Scientist: A lysine at the start of a helix stands out at this site, with the antibody's light chain gathered around it. The target is a plasmid stabilization protein from Alteromonas, possibly just one domain of it.

Target sequence: MSNLTSYLLSKDAENDIREVVRYTLKNWGEKQVKLYRSALRNQFDKIGTNEVVCKYYSKTLPSVKFTIVKEHFIFYISPPNEKPIIIAVLHKSRDMVRHLSSRSKGTLY

Starting antibody Fv: VH: EVQLVESGGGLVQPGGSLRLSCAASGFLLELYAIHWVRQSPGKGLEWVARIGTVMDVIRYADSVKGRFTISADTSKNTAYLQMNSLRAEDTAIYYCSREGGSYSDGLAYWGQGTLVTVSS VL: DIQMTQSPILLSASVGDRVTITCRASQDISNILAWYQQRTNGSPRLLIYSASTLQSGVPSRFSGSRSGTDFTLTISSLQPEDIADYYCQQNFTLLSTFGAGTKVEIK

The predicted pose of the binder on its target:
Amino acid sequence: MSNLTSYLLSKDAENDIREVVRYTLKNWGEKQVKLYRSALRNQFDKIGTNEVVCKYYSKTLPSVKFTIVKEHFIFYISPPNEKPIIIAVLHKSRDMVRHLSSRSKGTLY
Amino acid sequence: EVQLVESGGGLVQPGGSLRLSCAASGFLLELYAIHWVRQSPGKGLEWVARIGTVMDVIRYADSVKGRFTISADTSKNTAYLQMNSLRAEDTAIYYCSREGGSYSDGLAYWGQGTLVTVSS
Amino acid sequence: DIQMTQSPILLSASVGDRVTITCRASQDISNILAWYQQRTNGSPRLLIYSASTLQSGVPSRFSGSRSGTDFTLTISSLQPEDIADYYCQQNFTLLSTFGAGTKVEIK
Repeated sequence: MSNLTSYLLSKDAENDIREVVRYTLKNWGEKQVKLYRSALRNQFDKIGTNEVVCKYYSKTLPSVKFTIVKEHFIFYISPPNEKPIIIAVLHKSRDMVRHLSSRSKGTLY
Repeated sequence: EVQLVESGGGLVQPGGSLRLSCAASGFLLELYAIHWVRQSPGKGLEWVARIGTVMDVIRYADSVKGRFTISADTSKNTAYLQMNSLRAEDTAIYYCSREGGSYSDGLAYWGQGTLVTVSS
Repeated sequence: DIQMTQSPILLSASVGDRVTITCRASQDISNILAWYQQRTNGSPRLLIYSASTLQSGVPSRFSGSRSGTDFTLTISSLQPEDIADYYCQQNFTLLSTFGAGTKVEIK
């Protein structure tokens, strides 16, 4: 029932979004939380319908694509014949992007 | 202090329905995942369902899929388990629990449980 | 679908003994495994998370370890208050699962 979206969300990505919401709530309040969640949801829907202009991140992670919403990178993969999978939502940081290789694609299982 | 209090258990006939509540205090429900875990008399723990409220990511055990519905009302800071088409094997103490901070942190907080008895 | 095979089912030991409970996962679950204690008529209590991290307030005689898909809970010196059922749980996959449990009793 809850999996009728055009995309899938990994547990790591869900955890990232929880941290974004916690930070946003603390610093800007509930109204900004609603706006940011809506922006993320809208961009995830565009990933699911293949409506984003994506970029490939790294030769060492050749299947990983990304797009940007506000101050965050959204990282995802597009397995053949499956819904795209959001694997990370990370604040802009070149050092932080290196942590992607530590994440397991199996957390969607 | 973090607290979870289950309610709504009771005696129900097979095929009946029951709604369990998990009232949360000391934290914002929208920031954490809530689980329902059940335990049949004299048996072990069985995971039932999970809701991650930040993006409404919901999962069910196969034994309850299609019959049970987990939900949350963040305005009341309360999670729910709607149980339909109840069977004798659903007889158990039902616990709600909260993850510590992420899915890797275990189920750090537990309520006292509420007993559901499905009997003719 | 991940099976958590927990052993032994029943463990009888003396106060002061070192006791070991194991769980084997049917596939890789990283370190996303937790251990719980449940005393008679009580709710489950988290002891160990992330395979080896001790939960706040849990006595240091409890420890956890991982070797591949084999996970171990150790009680270095069994105390009378450690009489309980013990469960492992994986939360790596979308369908979380518990082991069948280990009953620990004092001889």

Colleague: That lysine is K11. Bare residue names belong to the target, while H: and L: mark the antibody's heavy and light chains, each numbered sequentially. Structures here are computed rather than measured, as is every verdict on whether a mutation helps, harms or leaves binding alone.

In the starting model, CDR-L3 meets K11 and the target's tail. CDR-H2 covers a hydrophobic patch around L9, I17 and F44, while CDR-H1 and CDR-H3 reach the helix running from K11 past R22.

Scientist: How does the first candidate, H:V54H in CDR-H2, fare?

Colleague: It ranks far worse than the start. The valine nestles against I17, R18 and V21, with its backbone hydrogen-bonded to R37. With histidine, the complex cannot be placed reliably. A larger, more polar ring probably fits this snug spot badly.

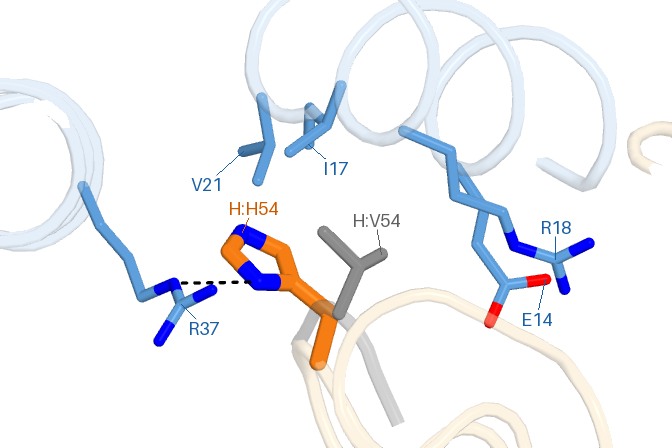
H:V54H beside E14, I17, R18, V21 and R37, with the old side chain gray, the new one orange and target residues blue. Each close-up shows one of several predicted models, with close polar atoms joined by dashes; the text follows the consensus of the predictions, so the two can differ.

Scientist: What about H:V54I together with L:L94I in CDR-L3?

Colleague: That pair is a poorer predicted binder. H:I54 keeps the valine's contacts and reaches E14, which H:V57 stops touching. L:I94 stays on Y109 but trades K11 for L108. Crowding near E14 or the lost K11 contact could be responsible, and the mutations cannot be judged separately.

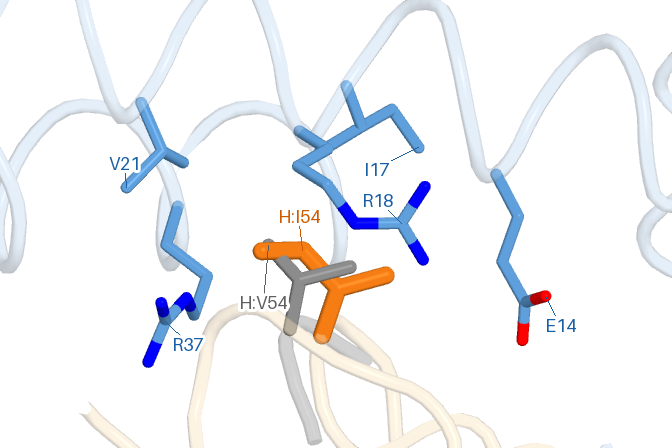
H:V54I with target residues E14, I17, R18, V21 and R37.

Scientist: And H:A33V in CDR-H1 with L:L94Q?

Colleague: This candidate ranks better and becomes the running best, so both mutations carry forward. Glutamine keeps the leucine's contacts with K11 and Y109, and its amide adds a hydrogen bond to the L9 backbone. H:V33 only grazes E14 and R18, where alanine grazed R18. Elsewhere, H:S102 gains a hydrogen bond to N15. The new bonds may help, but neither mutation can claim the gain alone.

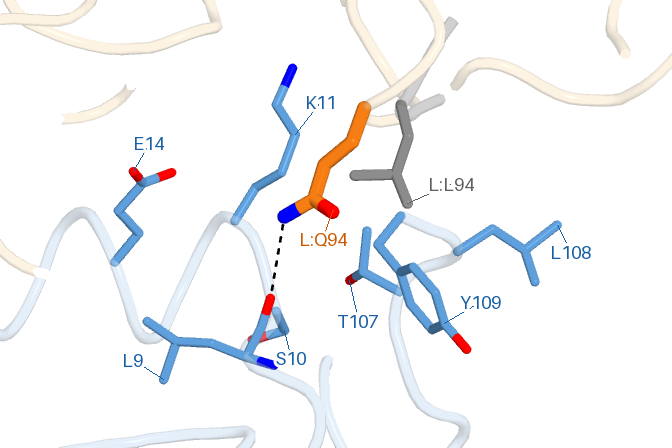
L:L94Q among L9, S10, K11, E14 and the tail residues T107 to Y109.

Scientist: What comes of H:E30Q in CDR-H1 plus H:G52R in CDR-H2?

Colleague: They rank far worse than the running best, and no dependable pose emerges. H:E30 lies near the target's own E30, so removing its charge looks harmless. H:G52, however, sits just off E14, and arginine may simply have no room there despite the complementary charge. That is only a suspicion, since both changed together.

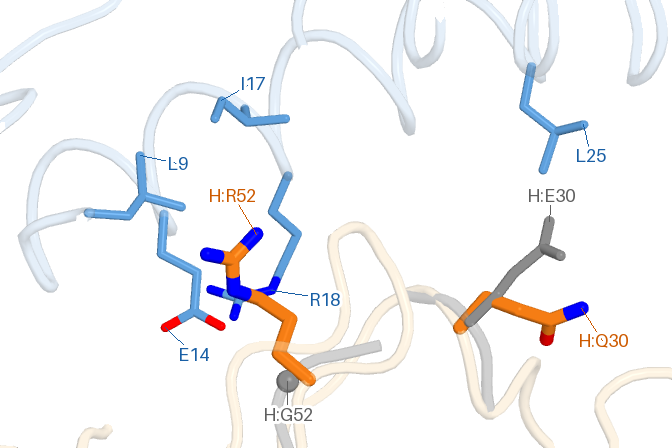
H:G52R and H:E30Q laid onto the earlier design's pose, with L9, E14, I17, R18 and L25.

Scientist: Does L:F92Y in CDR-L3 change anything?

Colleague: It ranks about the same, so phenylalanine stays. In the running best, that ring only brushes K11 and T107. Tyrosine rests on T107 and hydrogen-bonds to it, and L:Q94 gains a backbone bond to Y109. Such bonds may do little more than replace bonds to water.

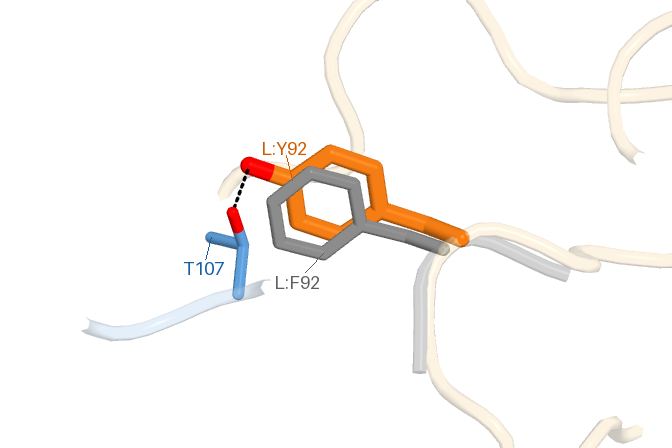
L:F92Y next to the target's T107.

Scientist: How about H:L31D in CDR-H1?

Colleague: It is a far poorer predicted binder. Leucine lies against V21 and R22, while its backbone bonds to R18. With aspartate, the pose becomes uncertain. Nearby arginines might seem to invite an acid, but a short, charged side chain is probably poor cover for V21 and the greasy stem of R22.

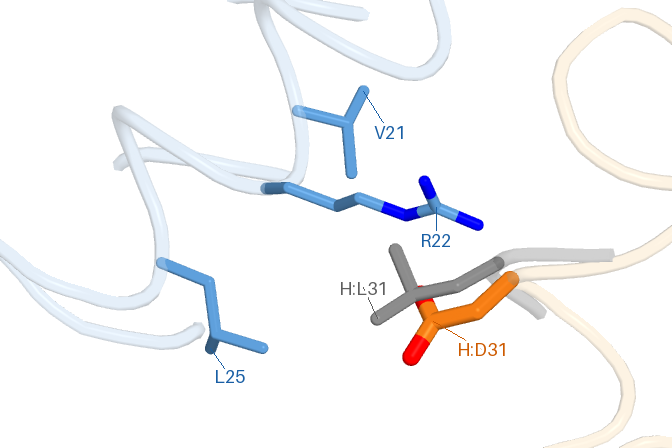
H:L31D facing V21, R22 and L25.

Scientist: What does H:M55F do in CDR-H2?

Colleague: It ranks worse. Methionine fits among L9, I17, R41 and F44, and phenylalanine keeps all of these and adds L40. Other contacts rearrange, with H:L31 losing its bond to R18 and L:Q94 swapping the L9 backbone for E14. I infer that a rigid ring nudges the antibody aside where flexible methionine adapts.

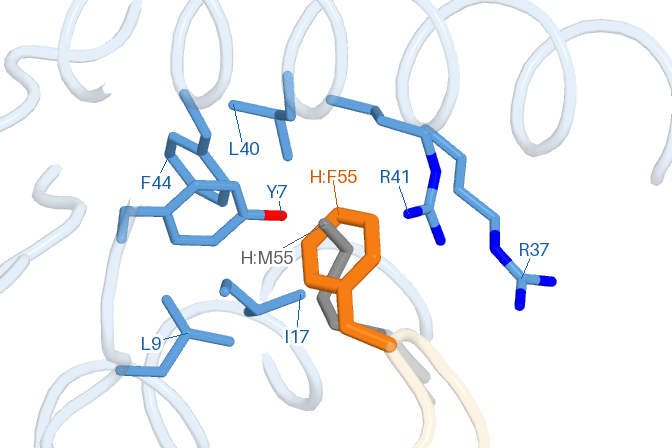
H:M55F among Y7, L9, I17, R37, L40, R41 and F44.

Scientist: Take H:Y32P in CDR-H1 with H:S102E in CDR-H3.

Colleague: Together they rank far worse. The tyrosine skims R18 and R22, whereas proline makes no lasting contact. Glutamate replaces the serine's hydrogen bond to N15 with a salt bridge to R22, but the pose shifts and H:L31 loses both V21 and its bond to R18. Proline may distort its loop, or the new bridge may draw the antibody out of position.

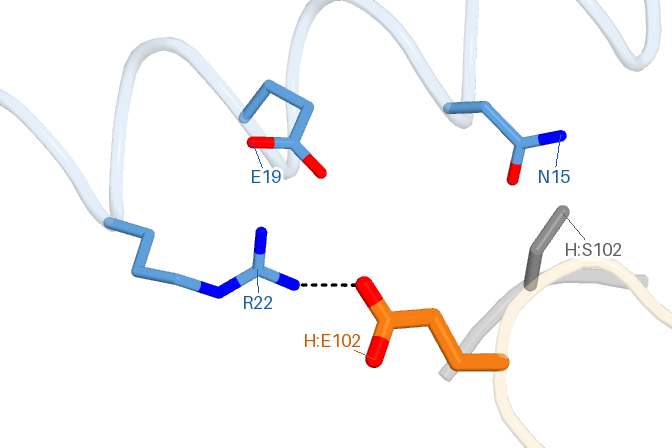
H:S102E with N15, E19 and R22.

Scientist: And H:V33Y combined with L:N91Q in CDR-L3?

Colleague: The result is a far poorer predicted binder, without a trustworthy pose. H:V33 sits just short of E14 and R18, perhaps leaving too little space for tyrosine. L:N91 holds K11 through backbone and side-chain hydrogen bonds, a geometry that longer glutamine could upset. Either mutation might do the damage.

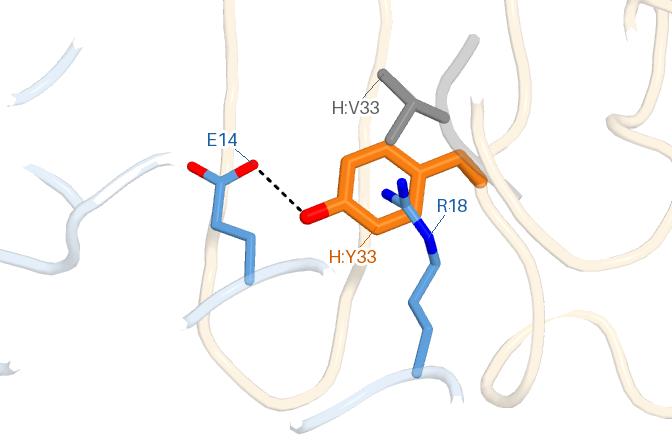
H:V33Y near E14 and R18.

Scientist: Where does H:Y103F in CDR-H3 land when paired with L:N91S?

Colleague: It ranks far worse. Tyrosine lies along K11, D12 and N15 and hydrogen-bonds to D12, but phenylalanine, lacking the hydroxyl, keeps no stable contact. Serine retains only the backbone bond to K11, and L:T93 loses its own. Both mutations remove polar links to this end of the helix, which new salt bridges to R18 and R41 apparently cannot replace.

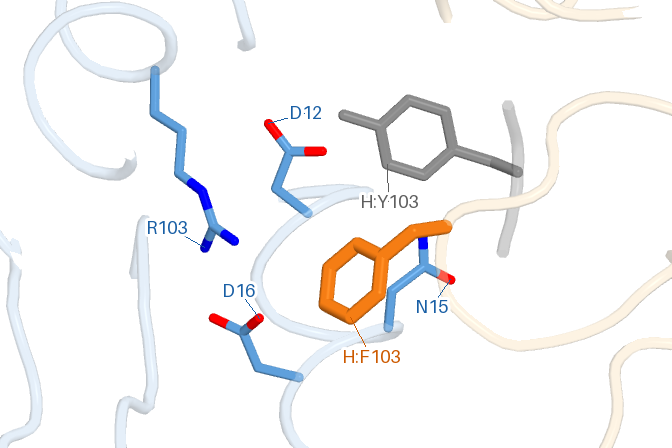
H:Y103F with D12, N15, D16 and R103, the old binder laid onto the new pose.

Scientist: What happens with H:M55W and L:N91Q?

Colleague: That candidate ranks worse. Tryptophan keeps the methionine's partners, reaches R37 and hydrogen-bonds to Y7, but neighbouring H:V54 comes off I17. Glutamine has no lasting contact where asparagine held K11. Both excess bulk and the lost grip on the lysine are plausible costs.

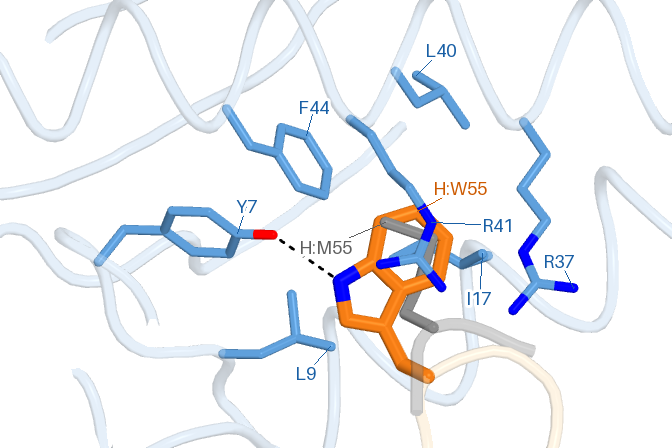
H:M55W surrounded by Y7, L9, I17, R37, L40, R41 and F44.

Scientist: How does H:D105Y in CDR-H3 fare?

Colleague: It is a better predicted binder and carries forward as the running best. The aspartate has no regular partner on the target, while tyrosine lies against K11 and hydrogen-bonds to D12. H:Y103 leaves K11 and gains bonds to N15 and D16, and H:E99 forms a salt bridge with K11. Tyrosine probably suits this spot because its ring can cover the lysine's hydrocarbon stem while its hydroxyl meets the acid.

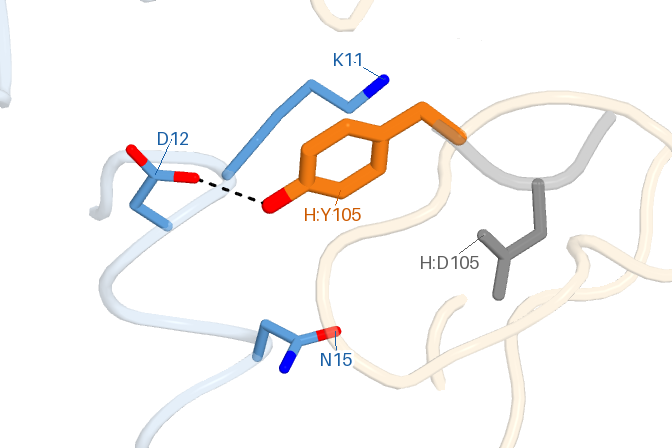
H:D105Y beside K11, D12 and N15.

Scientist: What of H:T53G in CDR-H2 with H:S102T?

Colleague: The pair ranks far worse, and its placement is unreliable. H:T53 bonds to R37 through its backbone, and H:S102 now only skirts N15 and E19. Glycine could loosen the loop carrying H:V54 and H:M55, or threonine's extra methyl could crowd the helix. The contacts do not settle which.

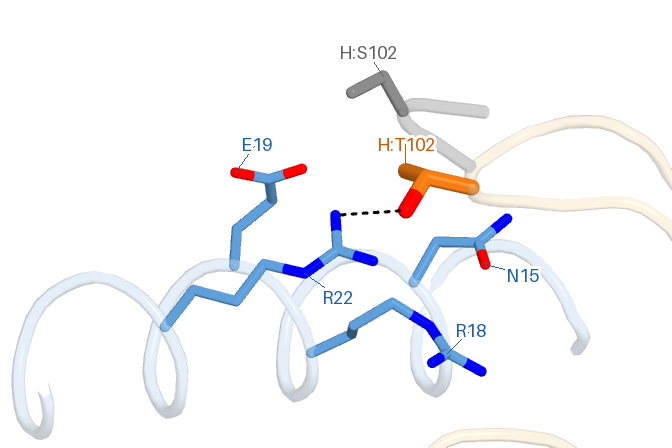
H:S102T near N15, R18, E19 and R22.

Scientist: And H:E30Y by itself?

Colleague: The ranking is essentially unchanged, so glutamate stays. It has only a glancing contact with L25, whereas tyrosine settles against V21. Losing the charge and adding a ring makes little difference, which suggests a tolerant position at the rim.

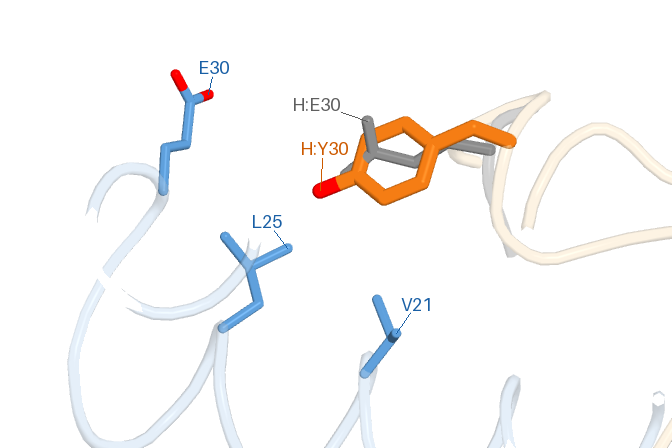
H:E30Y with the target's V21, L25 and E30.

Scientist: What about H:Y32A together with L:T93S in CDR-L3?

Colleague: This ranks better, and both mutations enter the running best. Alanine just brushes R18, where tyrosine brushed R18 and R22. Serine lightly touches K11 and L108, where threonine rested on L108. H:L31 gains packing against R18, though the H:E99 bridge to K11 disappears. Smaller side chains may let the loops settle, but the contacts do not clearly explain the gain or apportion it.

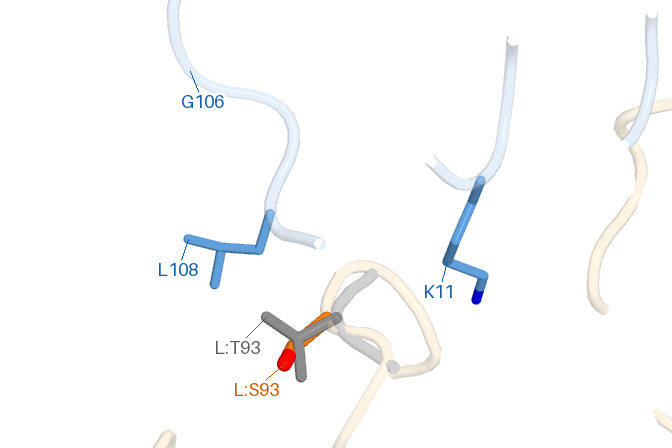
L:T93S near K11, G106 and L108.

Scientist: How do H:L31Y and H:M55W do together?

Colleague: They make a poorer predicted binder. Tyrosine keeps V21 and R22 and reaches L25, but trades the leucine's packing against R18 for a backbone bond. Tryptophan adds L40 and a bond to Y7 to the methionine's contacts, while H:D56 loses a salt bridge to R41. The blame cannot be divided, although the result fits the earlier setback with phenylalanine alone at H:55.

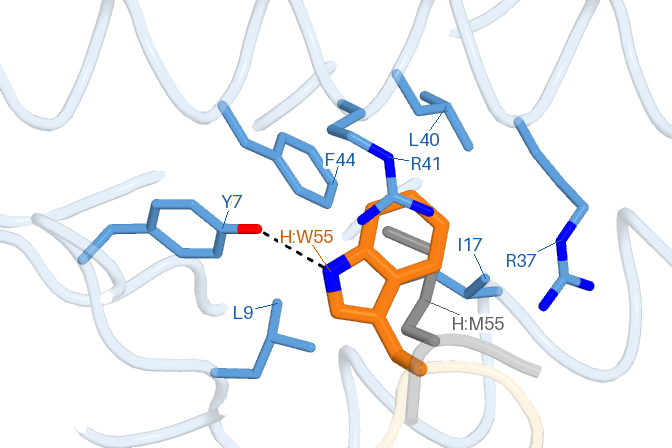
H:M55W with Y7, L9, I17, R37, L40, R41 and F44.

Scientist: What does H:V57N in CDR-H2 bring?

Colleague: It ranks level with the running best and is not kept. Valine leans on E14. Asparagine touches both E14 and L9, hydrogen-bonding to the former and to the latter's backbone. The cost of stripping water from the amide may cancel what those bonds offer.

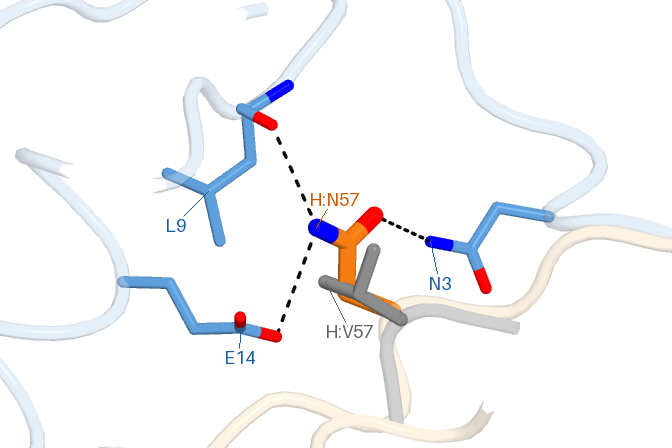
H:V57N beside N3, L9 and E14.

Scientist: And L:Q94F?

Colleague: It is neither a better nor a poorer predicted binder, so glutamine remains. Phenylalanine gives up Y109 and the bond to the L9 backbone, lying against S10 and K11 instead, while L:S93 gains a backbone bond to K11. The glutamine's hydrogen bond therefore seems replaceable. What these two residues share is contact with K11.

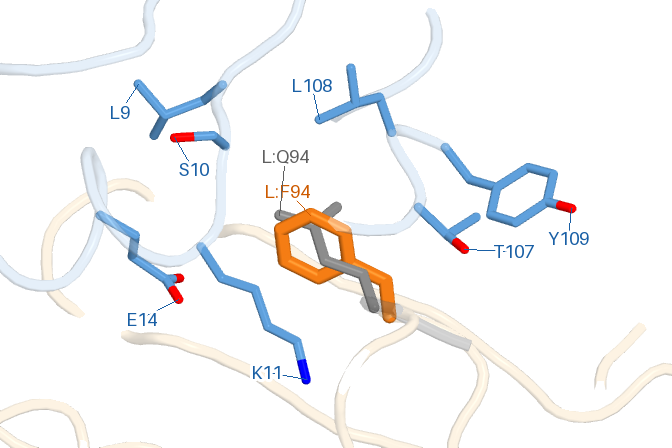
L:Q94F among L9, S10, K11, E14 and T107 to Y109.

Scientist: Which design comes out best overall?

Colleague: The one carrying H:Y32A, H:A33V, H:D105Y, L:T93S and L:L94Q. It ranks far better than the start, and its interface is predicted with confidence, though real binding is unknown.

Final antibody Fv: VH: EVQLVESGGGLVQPGGSLRLSCAASGFLLELAVIHWVRQSPGKGLEWVARIGTVMDVIRYADSVKGRFTISADTSKNTAYLQMNSLRAEDTAIYYCSREGGSYSYGLAYWGQGTLVTVSS VL: DIQMTQSPILLSASVGDRVTITCRASQDISNILAWYQQRTNGSPRLLIYSASTLQSGVPSRFSGSRSGTDFTLTISSLQPEDIADYYCQQNFSQLSTFGAGTKVEIK

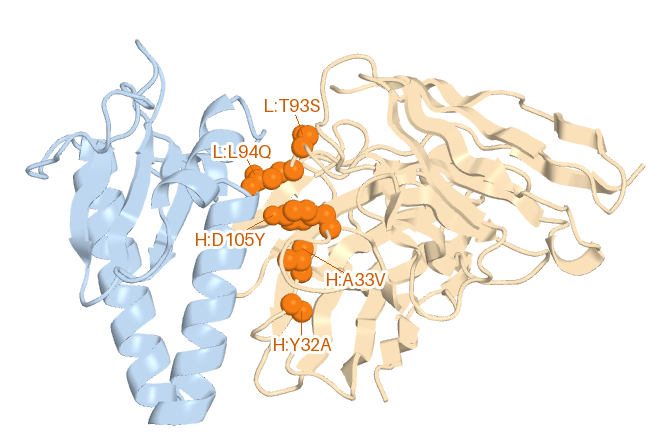
The whole final complex, with the target pale blue, the binder pale orange and side chains that differ from the start as orange spheres.

Scientist: So what does this target want from a binder?

Colleague: The predictions favor flexible or compact hydrophobic side chains on its greasy surfaces: methionine at H:55 among L9, I17, R41 and F44, valine at H:54 against I17, R18 and V21, and leucine at H:31 across R18, V21 and R22. Salt bridges from H:R50 to E14 and H:D56 to R41 flank them in the final model.

At the polar end of the helix, they favor side chains that can hydrogen-bond. Tyrosine at H:105, the only improvement isolated by a single mutation, covers K11 and bonds to D12 and N15. Tyrosine at H:103 reaches D16, and asparagine at L:91 holds K11, though these two are changed only alongside other mutations. H:30, H:57, L:92 and L:94 each tolerate an alternative.

The predictions argue against histidine at H:54, aspartate at H:31 and aromatic rings at H:55. On evidence from paired mutations, they also discourage large residues at H:33 and H:52, proline at H:32 and glycine at H:53. An extra contact is no assurance of better predicted binding, especially when it displaces those already in place.